Designing a minibinder against FlaF

The target is FlaF, a bacterial protein that helps regulate flagellar biosynthesis.

Target sequence: MYQFSYAEIMEDGVADAKDRERQALTRSIELLTLARQEEGYTRQAIEALFYTRRVWIRLIEDLKQPENQLDAELRANLISIAIWILKECDRIRKRQSTNFQGIIDVTTIIRDGLK

The starting minibinder has 94 residues: NRRLSRRLAYIAFALALFGINFGEPAVRRLIERWLEEHDDDDDDDDDDEEAVAAFLRRLLRKFNLPSLLDSVDEFFENRREALRILREAEEEAQ

This is the structural model for those sequences.
Amino acid sequence: MYQFSYAEIMEDGVADAKDRERQALTRSIELLTLARQEEGYTRQAIEALFYTRRVWIRLIEDLKQPENQLDAELRANLISIAIWILKECDRIRKRQSTNFQGIIDVTTIIRDGLK
Amino acid sequence: NRRLSRRLAYIAFALALFGINFGEPAVRRLIERWLEEHDDDDDDDDDDEEAVAAFLRRLLRKFNLPSLLDSVDEFFENRREALRILREAEEEAQ
Repeated sequence: MYQFSYAEIMEDGVADAKDRERQALTRSIELLTLARQEEGYTRQAIEALFYTRRVWIRLIEDLKQPENQLDAELRANLISIAIWILKECDRIRKRQSTNFQGIIDVTTIIRDGLK
Repeated sequence: NRRLSRRLAYIAFALALFGINFGEPAVRRLIERWLEEHDDDDDDDDDDEEAVAAFLRRLLRKFNLPSLLDSVDEFFENRREALRILREAEEEAQ
């Protein structure tokens, strides 16, 4: 019962799965934009960085699966980008960077490529 | 040919980074011009990476993404780590 529900959703909802990933990336962009505008509000920045980190870790887990249909070179390139996002999130959390715009730009580019 | 294969891999990296459709006429013209400028046979593999980095910086400036210019070299360093991660995932699955 439980497995059939997941399989049915995934088979019929391939477009819906891309929409969910795009929505997660859009939410990350929205949170980072608010954090960028509010400068010095560590609570909003912490929430944005935490959500963004979770989204990109999930993307890495999907890309590293051997059954992922993307070719290995493309997967390596996308994981490289994801690693940069995670490192930049850590630099901002440690007050070593304020580059919210860089994370927003990369996330926007990747979201738009998922069409 | 290993040099050509590396150039194609770096072009795929640039396309993935920018979400750029290779079929877009403006993008295709930029890539064709870049390939023509870097089609000399005296390049080695290290020169290919630097040439792609220069191409990437050109794209970043053209699409008004200056916030990423200082990160281009880090992206290539992280690519080496990404390949390690993929190799480890394949070994674990076997």

The site on FlaF is mostly helical, with nonpolar A76, I79, I81, I83, W84, V106 and I109 among polar N77 and S80 and charged K64, E73, K87 and R91. The binder meets it with its first and fourth helices. All structures and effects described here are computed, and none comes from experiment. Each mutant is built on and compared with the baseline, the best design so far, and its swaps are kept only if it does better. Swaps are always in the binder.

In helix 1, A16 grazes target I109. In helix 4, R79 forms a salt bridge with target E73, a hydrogen bond to N77 and a backbone hydrogen bond to S80. What does A16Q+R79K do to binding?

Result: Predicted binding holds steady. Glutamine finds no lasting contact, while lysine keeps the links to target E73 and N77 but loses S80. One long, positive side chain apparently stands in for another.

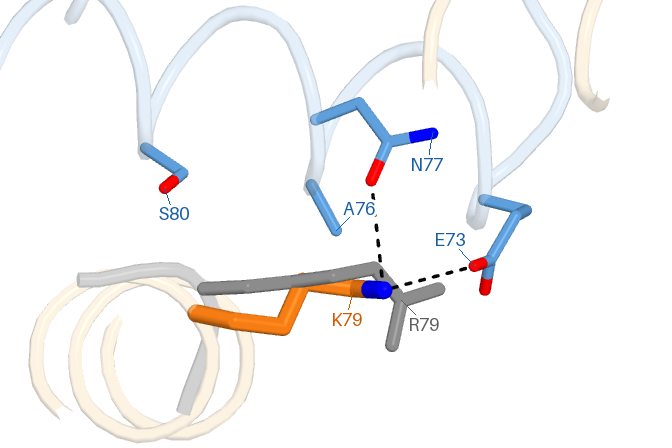
R79K, with the old side chain gray, the new one orange, and target E73, A76, N77 and S80 blue. Throughout, dashed lines are the polar contacts of just the one model drawn; only those that persist from model to model count as bonds in the text.

S67, in helix 4, rests against target Q101 and hydrogen-bonds to D105. Would you expect S67T to destabilise the complex?

Result: No, predicted stability stays about the same. The binder shifts and threonine has no steady partner, suggesting that serine's contacts are dispensable.

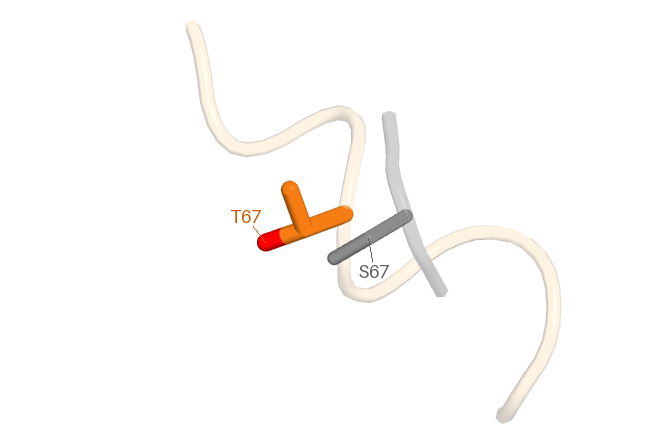
S67T, with the old binder laid onto the new pose and no target residue close enough to draw.

N78, in helix 4, touches target S80 and I83 and hydrogen-bonds to K87. Is binding stronger or weaker with N78Y?

Result: Neither; it is predicted to be about equal. The ring lies against target S80, I83, W84 and K87, so added packing may offset the lost hydrogen bond.

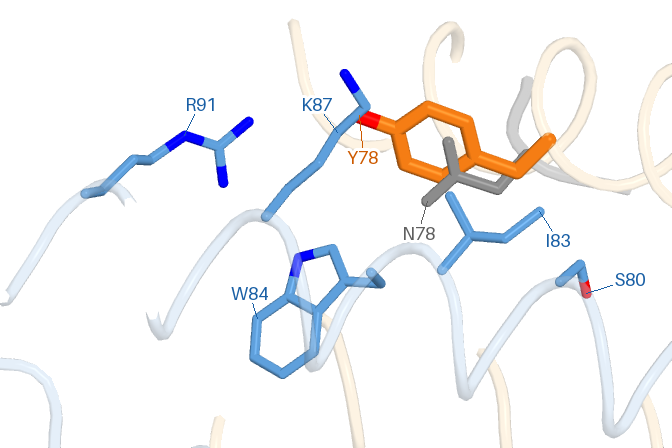
N78Y beside target S80, I83, W84, K87 and R91.

A82, in helix 4, nestles against target A76, I79 and S80. How does A82E alter recognition of FlaF?

Result: Modelled recognition worsens. Glutamate still touches target A76 and I79, but the binder shifts, its E74 loses a salt bridge to target R91, and its N78 loses its packing. A longer, charged side chain probably fits this snug, largely nonpolar spot poorly.

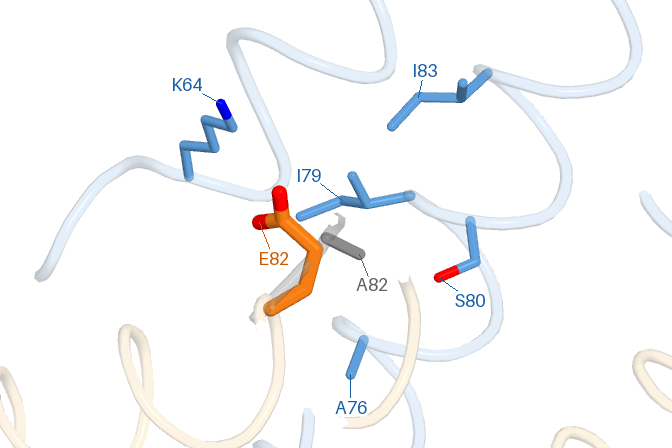
A82E among target K64, A76, I79, S80 and I83.

L17, in helix 1, leans on target I81. What does L17I do to binding?

Result: Nothing notable is predicted. Isoleucine reaches target I81 and I109, and binder N21 also meets I109. The two similarly sized hydrophobic side chains seem interchangeable here.

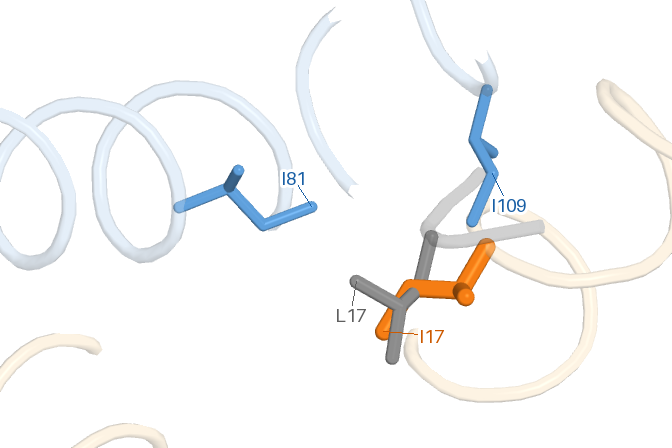
L17I with target I81 and I109.

The baseline still has S67 contacting target Q101 and D105, and R79 bonding to target E73, N77 and S80. Would you expect S67G+R79K to destabilise the complex?

Result: No, computed stability is about the same. The pose shifts, glycine makes no lasting contact, and binder A16 meets target V106. Lysine again holds target E73 and N77, which may be enough.

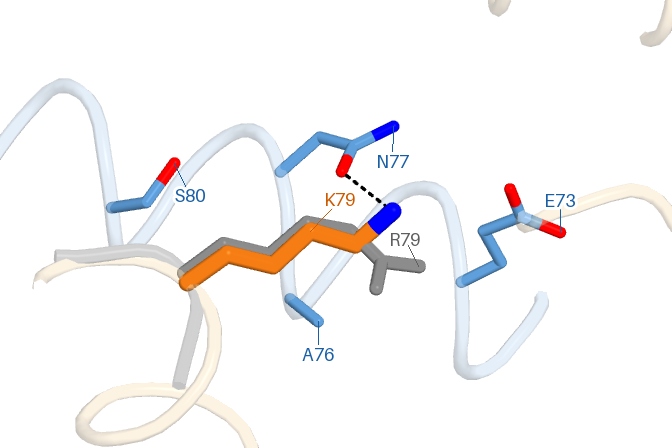
R79K near target E73, A76, N77 and S80.

Back in helix 1, A16 only brushes target I109. Does A16R make binding stronger or weaker?

Result: Neither, by prediction. Arginine also just skims target I109, so its length seems to add little. Binder F75 gains contact with target S80 without evident benefit.

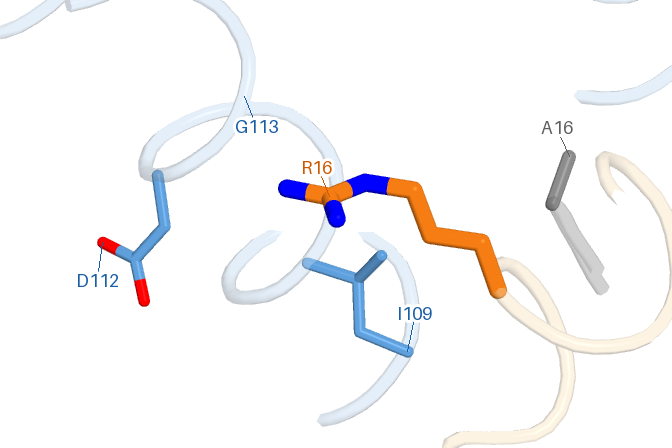
A16R near target I109, D112 and G113, with the old binder laid onto the new pose.

Nearby, F18 sets its ring against target I109. How does F18A alter recognition?

Result: Predicted recognition is essentially unchanged. Alanine scarcely reaches target I109, so the ring probably contributes little.

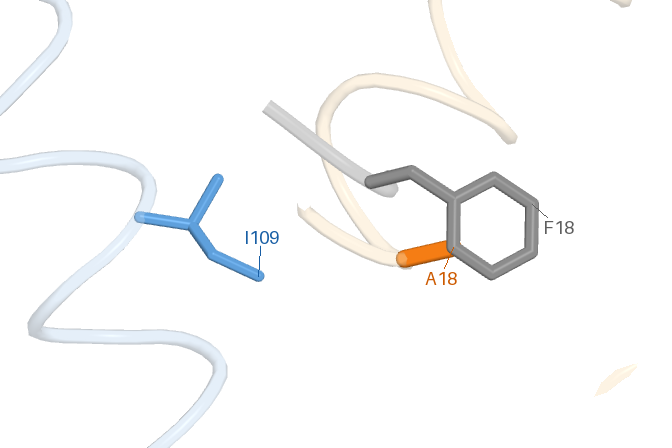
F18A beside target I109, with the old binder laid onto the new pose.

G19, in a loop, grazes target I109, while S71 in helix 4 touches target W84. What does G19D+S71K do to binding?

Result: Modelled binding holds steady. Aspartate brushes target N99 and lysine has no steady partner; binder F75 gains target S80 while binder L86 loses target K64. Both new charges may be tolerated because they remain in water.

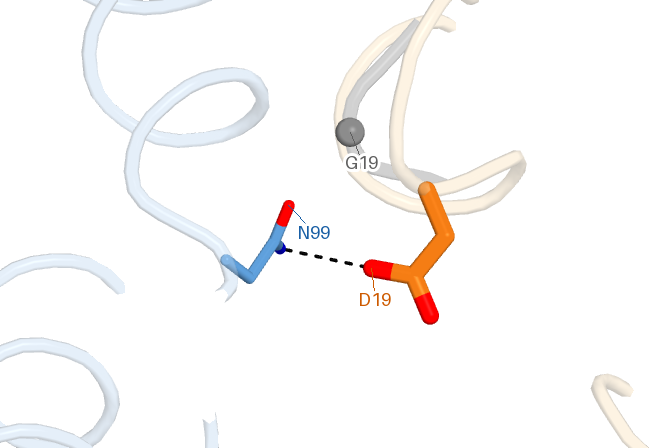
G19D near target N99, with the old binder laid onto the new pose.

F13 lies against target N77 and I81, and one helical turn away A16 skims target I109. Would you expect F13A+A16L to destabilise the complex?

Result: No, the complex is predicted to be stabilised, and both swaps enter the baseline. The pose shifts: alanine keeps target N77, leucine spans target I81 and I109, and binder L17 gains target W84. Moving bulk along helix 1 plausibly fits this hydrophobic patch better, though neither swap can be credited alone.

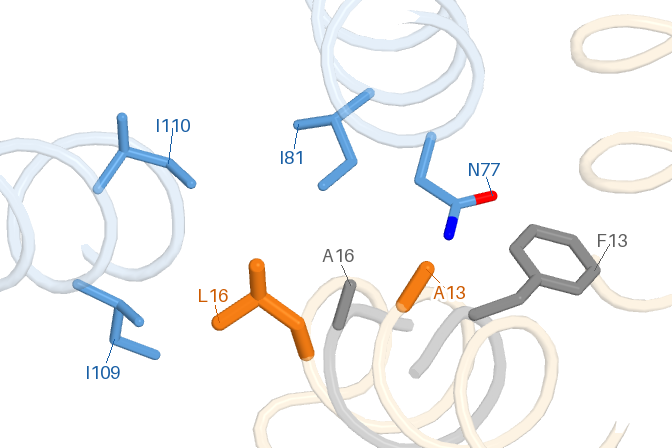
F13A+A16L with target N77, I81, I109 and I110, the old binder laid onto the new pose.

E90, late in helix 4, makes glancing contact with target P66. Is binding stronger or weaker with E90D?

Result: Weaker, in the prediction. The shorter aspartate has no steady contact, the binder shifts, and its Y10 meets target N77 while its L17 leaves target I81. That distant loss may matter, since the local change explains little.

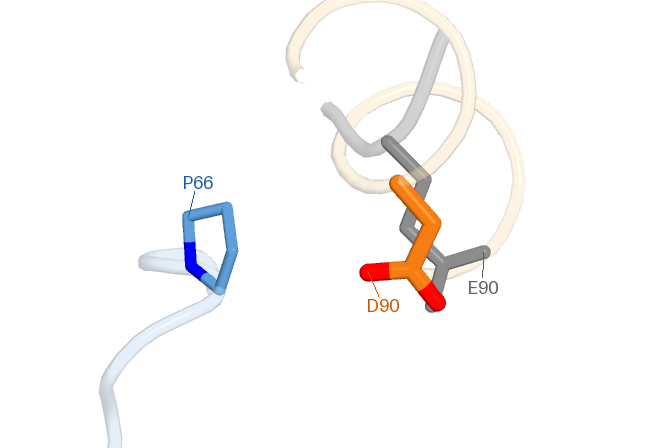
E90D near target P66.

L83, in helix 4, sits against target A76. How does L83I alter recognition?

Result: Computed recognition worsens. Isoleucine hardly reaches target A76, and target I81 trades binder L17 for A13. Branching nearer the backbone probably denies isoleucine the reach of leucine.

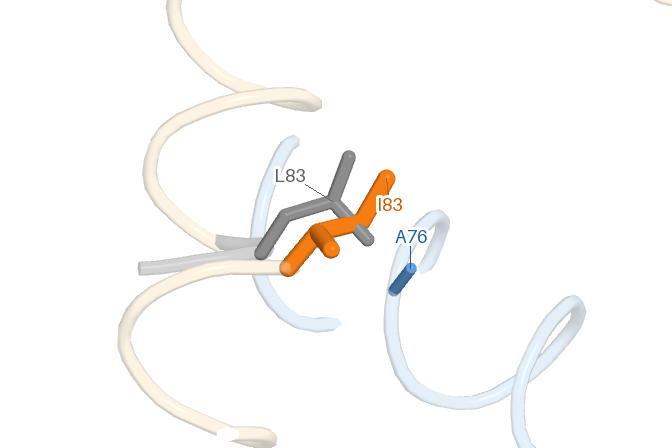
L83I beside target A76.

N78 touches target S80 and I83 and hydrogen-bonds to K87, while E90 grazes target P66. What does N78K+E90D do to binding?

Result: It greatly weakens predicted binding. The binder cannot be placed reliably, so its new contacts are unknown. E90D alone does less harm, which suggests that lysine adds to the damage. Neutral tyrosine is tolerated here on the earlier baseline, making repulsion from target K87 a likelier cause than size.

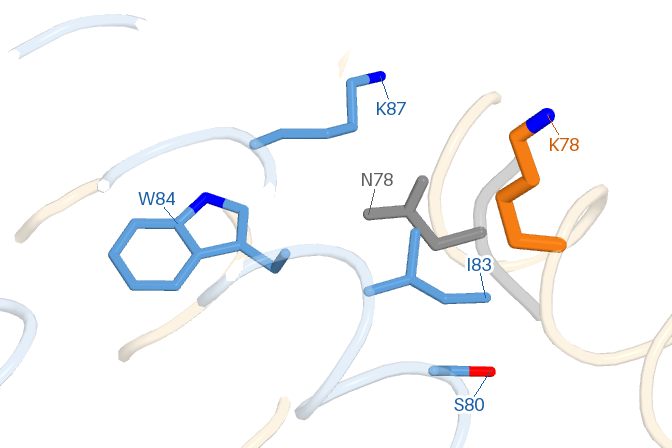
N78K with target S80, I83, W84 and K87.

L17 now rests on target I81 and W84, and R79 bonds to target E73, N77 and S80. Would you expect L17G+R79L to destabilise the complex?

Result: Yes, destabilisation is predicted. Glycine only skims target I81, V106 and I110. Leucine touches target A76, N77 and S80 and keeps the backbone bond, but forfeits the salt bridge and the N77 hydrogen bond. Lost packing, lost polar pairing or both could be responsible.

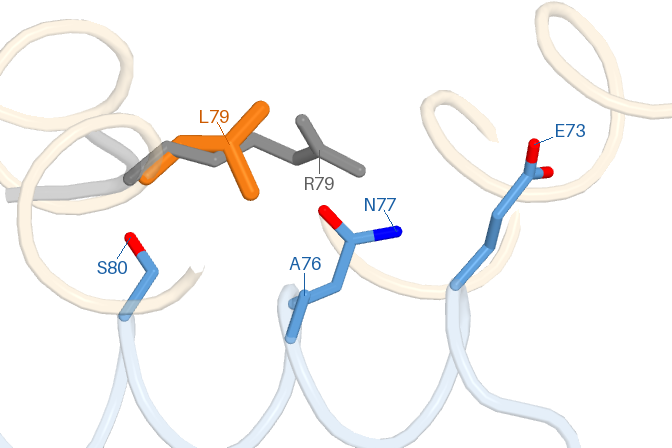
R79L among target E73, A76, N77 and S80.

Y10, in helix 1, lightly brushes target E73 and N77. Does Y10T make binding stronger or weaker?

Result: Predicted binding is far stronger, and Y10T joins the baseline. Threonine hydrogen-bonds to target N77, although binder R79 loses its backbone bond to target S80. A compact, well-placed hydroxyl probably suits this polar spot better than a loosely engaged ring.

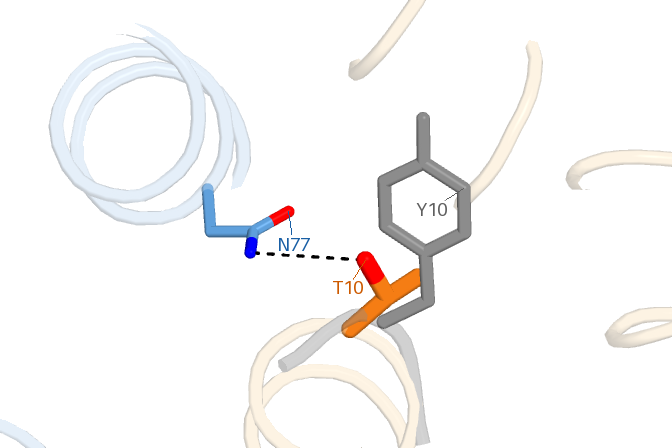
Y10T beside target N77, with the old binder laid onto the new pose.

In this baseline, S71 has no lasting contact with FlaF. How does S71Y alter recognition?

Result: Modelled recognition worsens. Tyrosine finds no partner either. Binder R79 regains its bond to target S80, while binder L8 and F22 lose target F4. Contacts at position 71 itself do not explain the decline.

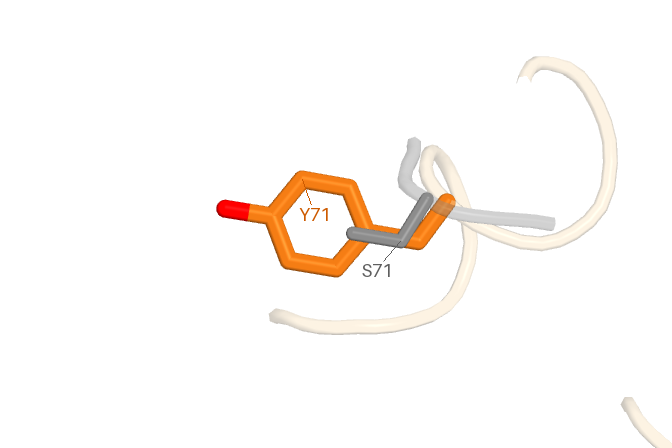
S71Y, with no target residue close enough to draw.

A9, in helix 1, grazes target Y6, I9 and N77. What does A9Q do to binding?

Result: It strengthens predicted binding and is carried forward. Glutamine brushes target D71, E73, L74 and N77, while binder L8 and L83 lose their packing against target F4 and A76, respectively. An amide may suit these mostly polar neighbours, but such light contacts leave the reason uncertain.

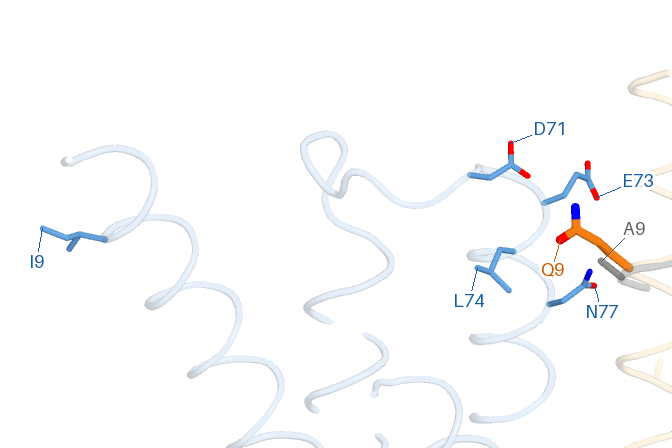
A9Q with target I9, D71, E73, L74 and N77.

In helix 4, A82 fits against target A76 and I79, and L86 against target K64, R75, A76 and I79. Would you expect A82I+L86Y to destabilise the complex?

Result: Yes, severe destabilisation is predicted. No trustworthy bound arrangement emerges. Enlarging two neighbours that share one surface probably crowds it, though the blame cannot be divided.

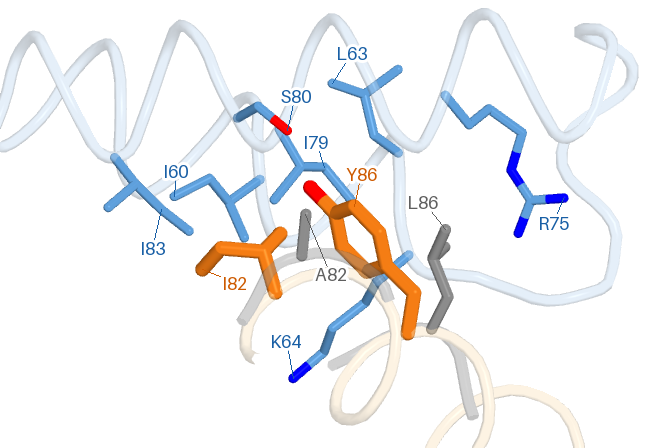
A82I+L86Y laid onto the earlier design's pose, with target I60, L63, K64, R75, I79, S80 and I83.

The best design overall is A9Q+Y10T+F13A+A16L, with a confidently modelled interface and far better predicted binding than the start.

Final sequence: NRRLSRRLQTIAAALLLFGINFGEPAVRRLIERWLEEHDDDDDDDDDDEEAVAAFLRRLLRKFNLPSLLDSVDEFFENRREALRILREAEEEAQ

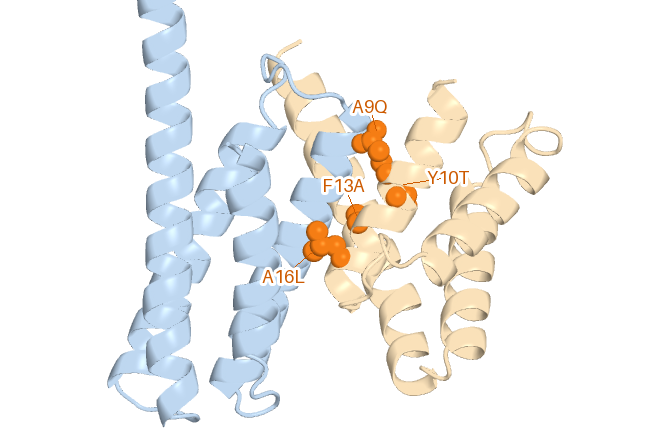
The whole final complex, with the target pale blue, the binder pale orange and side chains that differ from the start as orange spheres.

What, then, does FlaF want from a binder? On helix 1, the predictions favor glutamine at 9 and threonine at 10 near target N77, and alanine at 13 paired with leucine at 16. That leucine and an aliphatic side chain at 17 together cover target I81, W84, V106 and I109.

On helix 4, they favor keeping small A82 and aliphatic L86 against target A76 and I79, with leucine at 83 and glutamate at 90. Around these, binder E74 pairs with target R91, neutral N78 bonds to target K87, and a positive side chain at 79 meets target E73.

Binder positions 18, 19 and 67 look permissive, at least in the starting design. The predictions argue against glutamate at 82, added bulk at 82 and 86 together, tyrosine at 71, probably lysine at 78, and removing the side chain at 17 along with the charge at 79.